User: The target is the lipopolysaccharide core heptose(II) kinase RfaY from Helicobacter.

Target sequence: IEGECISNIILNDEIKTKIKAKVEELHRHNMVMGDIQTSNFILSHGEIRIIDCSGKYPNAYRKAEDRFNLWNRLGIAPTTTDFYCFLVSYEKFLKQQIRLLKRKILYKINPLHLAK

Starting minibinder sequence: DLAELVEKILQEMDDFEDILEDAVEEVISSASSSGGGSSSSFEPLFEFMAEFYEFMIKFLMILEKIIEQSEKKKKK

In silico complex, binder last:
Amino acid sequence: IEGECISNIILNDEIKTKIKAKVEELHRHNMVMGDIQTSNFILSHGEIRIIDCSGKYPNAYRKAEDRFNLWNRLGIAPTTTDFYCFLVSYEKFLKQQIRLLKRKILYKINPLHLAK
Amino acid sequence: DLAELVEKILQEMDDFEDILEDAVEEVISSASSSGGGSSSSFEPLFEFMAEFYEFMIKFLMILEKIIEQSEKKKKK
Repeated sequence: IEGECISNIILNDEIKTKIKAKVEELHRHNMVMGDIQTSNFILSHGEIRIIDCSGKYPNAYRKAEDRFNLWNRLGIAPTTTDFYCFLVSYEKFLKQQIRLLKRKILYKINPLHLAK
Repeated sequence: DLAELVEKILQEMDDFEDILEDAVEEVISSASSSGGGSSSSFEPLFEFMAEFYEFMIKFLMILEKIIEQSEKKKKK
């Protein structure tokens, strides 16, 4: 496959738009990418090509996860009406808060945990 | 006692990440595959929100007891 891996280039808005469109095309063909990172995209002759796709069974949640990861990992914002992507972002945010809170509790309760 | 309450809260926190993911998955799956009832498709999320609220109340009660016990037992 001829082209430049996007991990080696600076992502401008034009390239980001093309990446977003390509992932949306993948979803329209009922596929999910799963591993959204720069090493899985190639820029070839002005076009974006996806190197590898997930073997996971596609569903709307996993498609929304792809769109969230485009946002979170590549800085490619979802469409402002993408409710499912925003739900996934909310889920990931709350999970992070739960993990941080659990760490704070475990750090502080050590002497009190032994209190009987 | 307080140690047992804290252990139960920590156990619930371990499960909460999975409960949240499952709720979001179910809402999205139901809404995307259903040709009808969009209001019924949000029920798992409302149930999660109710459970999360109850969890936050329990956590605040435990934190209050920890602070209260710490104040009574410091240097006495």

All structures and binding effects discussed here are computed predictions, not measurements.

What happens with Leu20Pro, in the binder's first helix?

Reply: Predicted affinity is lower. Leu20 rests against the target's Glu91 and Leu94, whereas proline makes no lasting contact. The binder shifts, and its Met13 leaves the target's Ile98, Leu101 and Lys102. Proline lacks a backbone NH, so it probably strains the helix as well. The starting design remains the incumbent, the best so far.

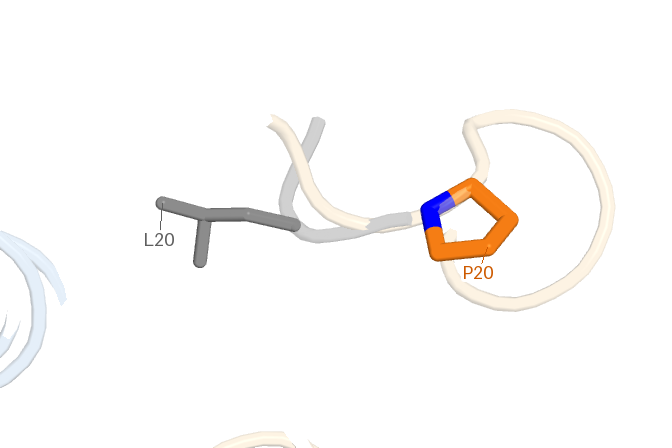
Leu20Pro, with the old binder overlaid on the new pose, the old side chain gray and the new one orange; target residues, blue in these close-ups, are too distant to appear here. Only one of the repeated predictions is pictured each time, with dashes for its possible hydrogen bonds; the text follows the consensus of the predictions, so the two can differ.

User: What about Glu21Asp, next door?

Reply: This replacement lowers predicted affinity. Glu21 forms a salt bridge with the target's Lys95 and lies against its Glu91, despite their like charges. Aspartate keeps the bridge and the nearby repulsion, but touches Lys95 in place of Glu91. Its shorter reach and weaker preference for helices may both count against it.

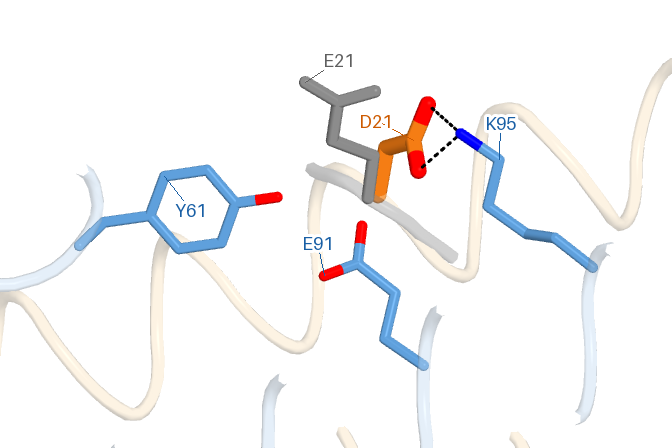
Glu21Asp, with the target's Tyr61, Glu91 and Lys95.

User: And Lys72Arg, near the end of the second helix?

Reply: Predicted affinity is essentially unchanged. Neither side chain holds a contact with the target, and the positive charge is preserved. The incumbent keeps its lysine.

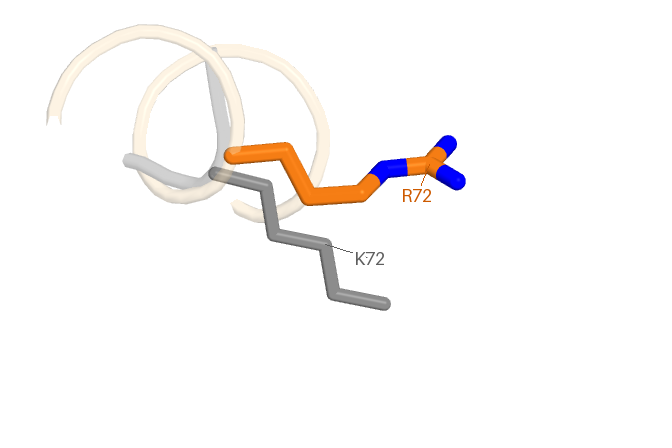
Lys72Arg, with the old binder overlaid on the new pose and no target residue near enough to show.

User: What does Glu21Asn do?

Reply: Predicted affinity is much lower, and the binder cannot be placed on the target with any confidence. Asparagine is about as short as aspartate but neutral, so it cannot replace Glu21's salt bridge to the target's Lys95. That suggests the charge matters, although there are no reliable new contacts to examine.

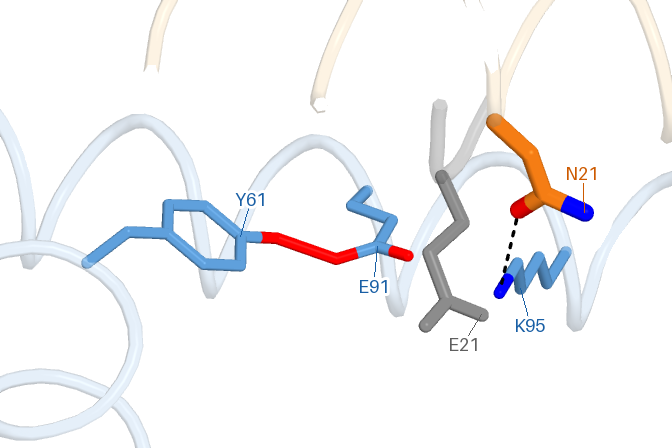
Glu21Asn, with the target's Tyr61, Glu91 and Lys95.

User: How does Glu25Tyr fare, one turn along that helix?

Reply: Predicted affinity is higher, and this design becomes the incumbent. Glu25 already touches the target's Tyr61; tyrosine keeps that contact and adds a hydrogen bond to its Asn59. A large, uncharged side chain plausibly suits the Tyr61 ring better than a carboxylate does.

The pose also moves. The binder's Glu17 gains a salt bridge to Lys102 and its Phe42 reaches Tyr84, while its Met13 leaves Ile98, Leu101 and Lys102, so the benefit may not be purely local.

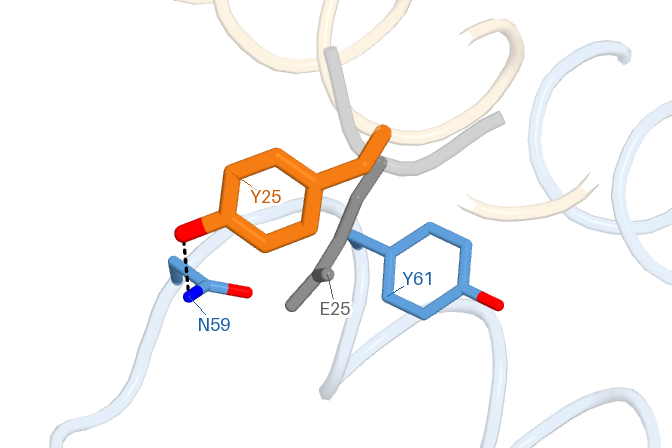
Glu25Tyr, with the target's Asn59 and Tyr61.

User: With Tyr25 in place, what comes of the neighboring Val24Trp?

Reply: The result is lower predicted affinity. Val24 sits among the target's Tyr61, Leu87 and Glu91, but tryptophan touches only Tyr61. The binder is displaced, and its Glu17 loses the salt bridge to the target's Arg99. The indole is probably too bulky for a space that valine fits, so Val24 stays.

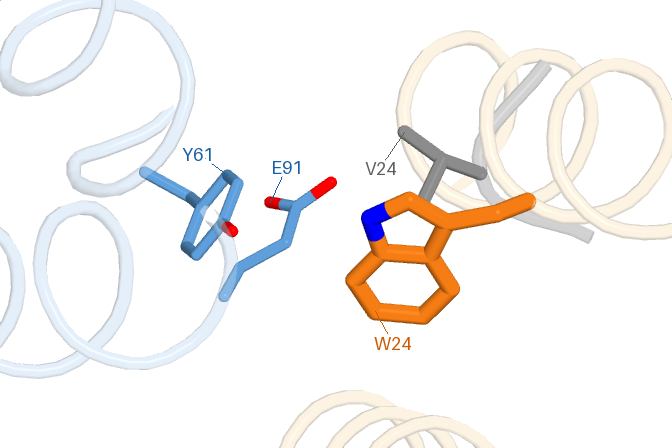
Val24Trp, with the old binder overlaid on the new pose, beside the target's Tyr61 and Glu91.

User: What about Ser38Leu, in the loop between the binder's helices?

Reply: This step gives higher predicted affinity, making Glu25Tyr/Ser38Leu the incumbent. Serine has no stable partner on the target, whereas leucine leans on its Phe83. Covering that aromatic ring with a nonpolar side chain is a likely source of the gain. Elsewhere, the binder's Glu21 picks up contact with the target's Tyr61, its Ser39 leaves Phe83, and its Tyr25 loses the hydrogen bond to Asn59.

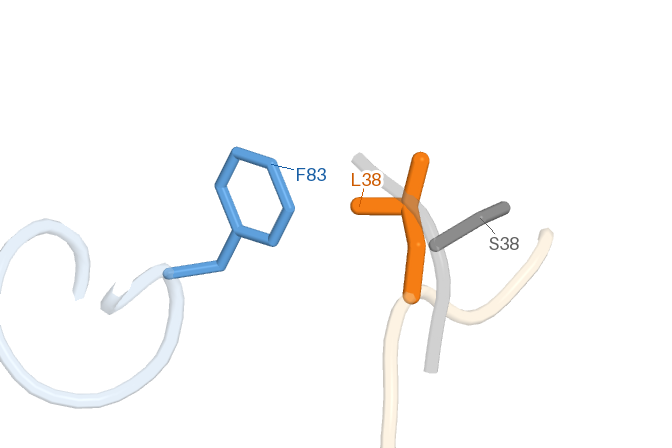
Ser38Leu, with the target's Phe83.

User: How does Glu21Asp behave in this new background?

Reply: Here predicted affinity is far lower. Glu21 now lies against the target's Tyr61 as well as Glu91, and aspartate gives up both while keeping the Lys95 salt bridge and the unfavorable closeness to Glu91's charge. The binder's Met49 also loses the target's Leu94. Charge alone appears insufficient: glutamate's length seems to let it pack and pair at once.

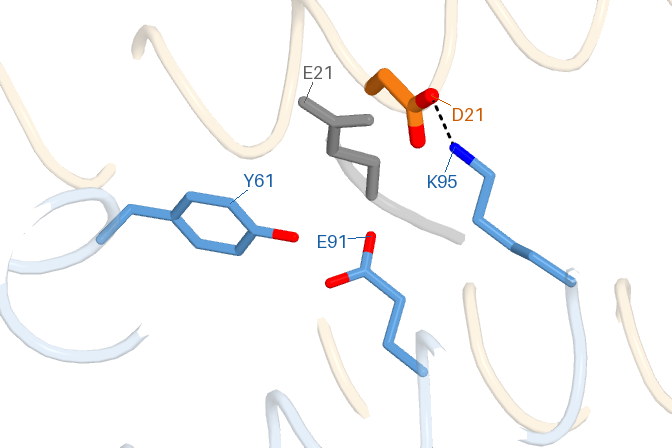
Glu21Asp, with the target's Tyr61, Glu91 and Lys95.

User: And Leu38Ile, back in the loop?

Reply: Predicted affinity stays about level. Isoleucine meets the target's Phe83 just as leucine does, suggesting that nonpolar bulk matters more here than the exact branching. Leu38 is retained.

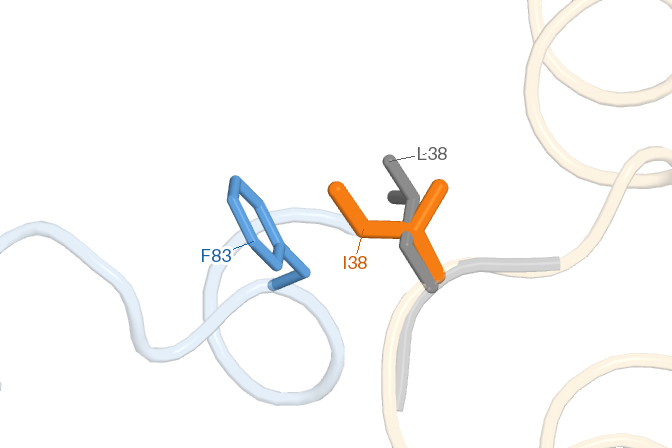
Leu38Ile, with the target's Phe83.

User: What is the effect of Phe42Tyr, early in the second helix?

Reply: There is little change in predicted affinity. Phe42 touches the target's Phe83, Tyr84 and Leu87, while tyrosine, with its added hydroxyl, keeps only Leu87. The lost contacts seem dispensable, perhaps because the binder's Leu38 also covers Phe83. The incumbent stands.

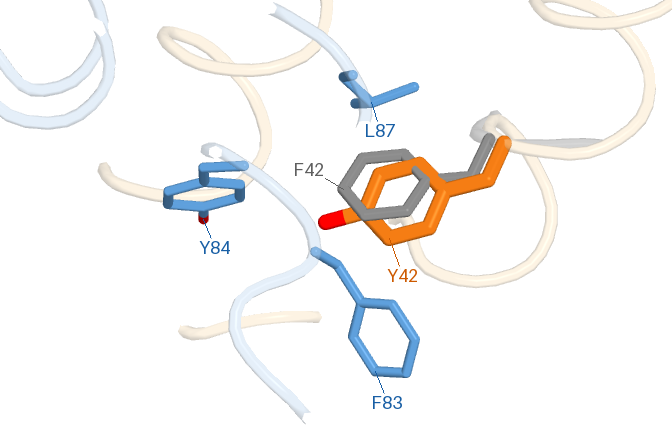
Phe42Tyr, with the target's Phe83, Tyr84 and Leu87.

User: And Phe42Leu, which removes the ring?

Reply: Predicted affinity again holds steady. Leucine likewise keeps only the target's Leu87, while the binder's Tyr25 regains its hydrogen bond to Asn59 and its Ser32 settles against Tyr84. Reaching Leu87 may be all this position needs to do, with or without a ring. Phe42 stays.

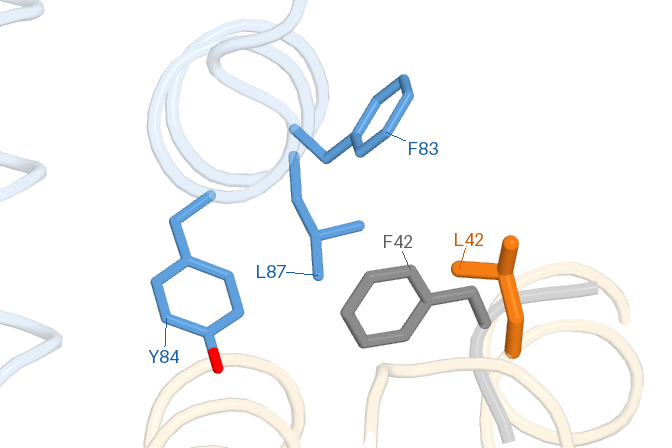
Phe42Leu, with the target's Phe83, Tyr84 and Leu87.

User: Farther along the second helix, what does Glu64Asp do?

Reply: It leaves predicted affinity much lower. Glu64 forms salt bridges with the target's Lys104 and Lys108 and lies against Ile105. Aspartate has the same charge but maintains none of these contacts, probably because it falls short of the lysines. The binder's Tyr53 also loses the target's Ile98. Its Met13 returns to Ile98, Leu101 and Lys102, but that does not compensate.

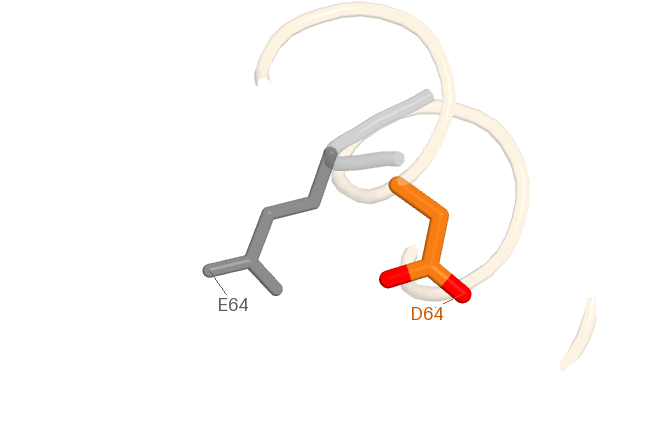
Glu64Asp, with the old binder overlaid on the new pose and no target residue within drawing range.

User: What about Met49Lys, in the same helix?

Reply: Predicted affinity ends up far lower. Met49 nestles against the target's Tyr90, Glu91 and Leu94. Lysine forms a salt bridge with Glu91 but abandons Tyr90 and Leu94, and the pose changes, pulling the binder's Leu20 off Lys95 and its Glu21 off Tyr61. The new ion pair apparently cannot repay the loss of nonpolar packing.

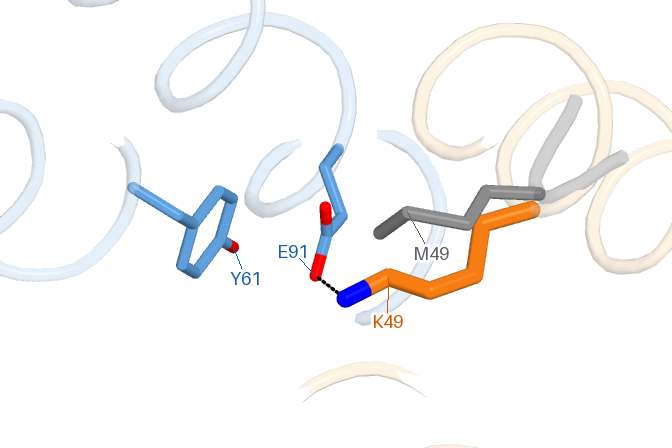
Met49Lys, with the old binder overlaid on the new pose, beside the target's Tyr61 and Glu91.

User: How does Met49Phe compare with the incumbent?

Reply: Its predicted affinity is lower, though the drop is smaller than with lysine. Phenylalanine keeps the target's Tyr90 and Leu94 but loses Glu91, and the binder again moves, with the same losses at its Leu20 and Glu21. The site seems to prefer a nonpolar side chain that can bend to fit, so methionine is kept.

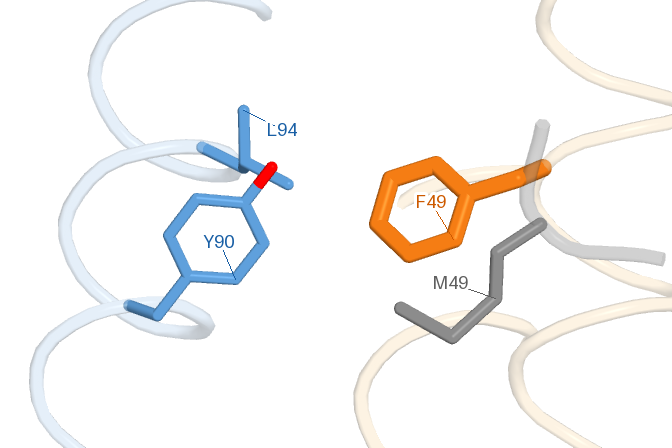
Met49Phe, with the old binder overlaid on the new pose, beside the target's Tyr90 and Leu94.

User: What happens with Tyr53Val, one turn later?

Reply: Much lower predicted affinity follows. Tyr53 spans the target's Leu94, Gln97 and Ile98, whereas valine reaches only Leu94. The binder's Ile57 loses Ile98 too. Valine is probably too small to cover this stretch of the target's helix, and it is also a modest helix former. Tyr53 remains.

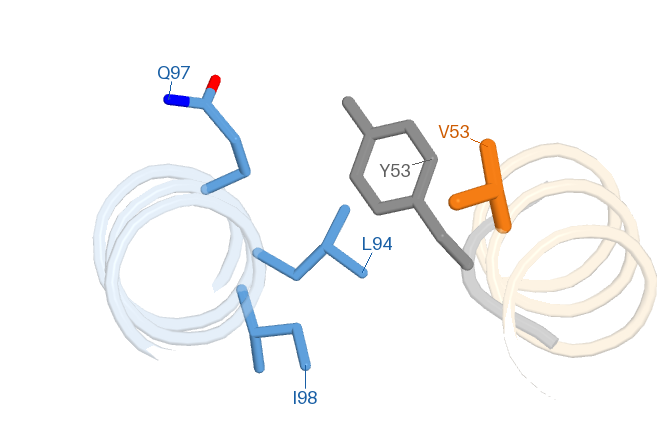
Tyr53Val, with the target's Leu94, Gln97 and Ile98.

User: And Glu17Ala, in the first helix?

Reply: Predicted affinity hardly moves. Glu17 touches the target's Ile98 and forms salt bridges with Arg99 and Lys102, while alanine merely grazes Lys95. The binder's Glu7 gains a contact with the target's Ile109, but the contacts do not really explain why the loss costs so little. Salt bridges exposed to water often contribute little overall, which may apply here. The incumbent keeps Glu17.

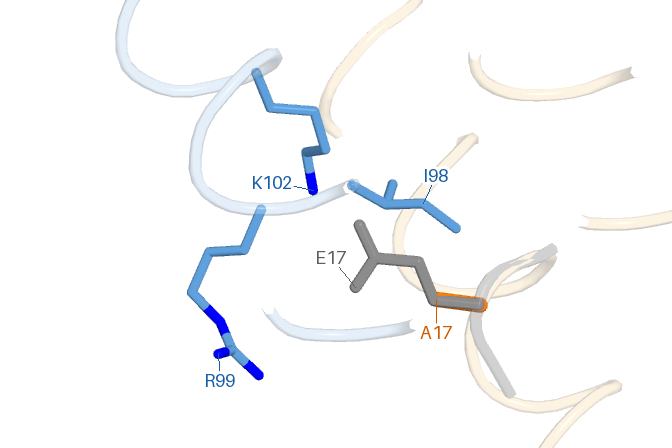
Glu17Ala, with the target's Ile98, Arg99 and Lys102.

User: What does Ile57Leu do, in the second helix?

Reply: With leucine, predicted affinity is lower. Ile57 fits against the target's Ile98 and Leu101, but leucine holds on to neither. The binder's Glu21 also loses Tyr61, and its Met49 loses Glu91. These side chains are isomers, so the position of the branch probably decides the fit. Ile57 is retained.

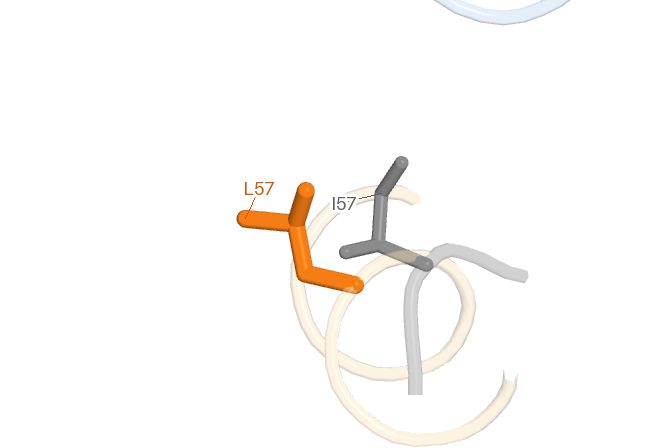
Ile57Leu, with the old binder overlaid on the new pose and no target residue close enough to appear.

User: What about Tyr25Met, in the first helix?

Reply: Predicted affinity is about the same. Methionine lies against the target's Tyr61, as tyrosine does. This suggests that neither the ring nor its hydroxyl is essential, and that a sizeable uncharged side chain is enough. The incumbent is unchanged.

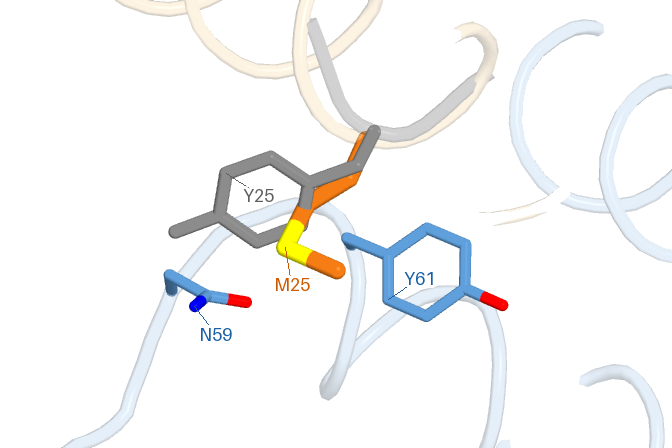
Tyr25Met, with the target's Asn59 and Tyr61.

User: Which design comes out best overall?

Reply: Glu25Tyr/Ser38Leu does, with much higher predicted affinity than the starting design and a confidently modeled interface.

Its sequence is: DLAELVEKILQEMDDFEDILEDAVYEVISSASSSGGGLSSSFEPLFEFMAEFYEFMIKFLMILEKIIEQSEKKKKK

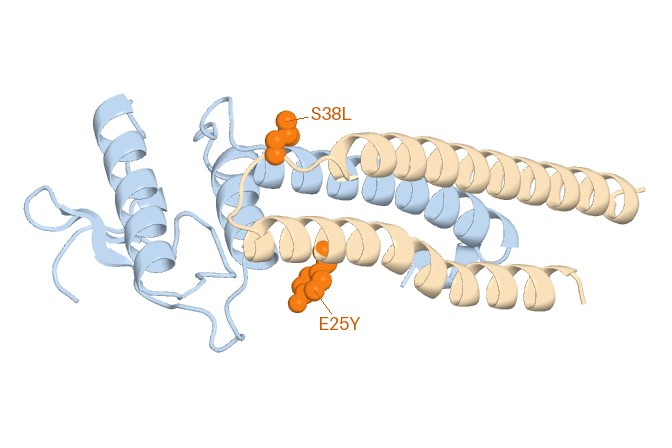
The whole final complex, with the target pale blue, the binder pale orange and the replaced side chains, Tyr25 and Leu38, as orange spheres.

User: So what does this target want from a binder?

Reply: The predictions favor nonpolar coverage along the target's helical surface from Phe83 to Ile109, extending to Tyr61. In the binder's second helix, that means flexible Met49 against the target's Tyr90 and Leu94, large Tyr53 across Leu94, Gln97 and Ile98, and branched Ile57 against Ile98 and Leu101. In the first helix, they favor Leu20, compact Val24, and tyrosine or methionine at position 25 against the target's Tyr61. In the loop, leucine or isoleucine at position 38 suits the target's Phe83.

They also favor full-length glutamates at binder position 21, paired with the target's Lys95, and position 64, paired with Lys104 and Lys108. Both pack against the target as well as supplying charge. Binder positions 17, 42 and 72 tolerate the replacements tried. Other contacts, such as the binder's Leu10 and Leu60 against the target's Ile105, remain untested.

For higher predicted affinity, avoid shortening Glu21 or Glu64, or shrinking Tyr53. The models also disfavor proline at binder position 20, tryptophan at 24, lysine or phenylalanine at 49, and leucine at 57.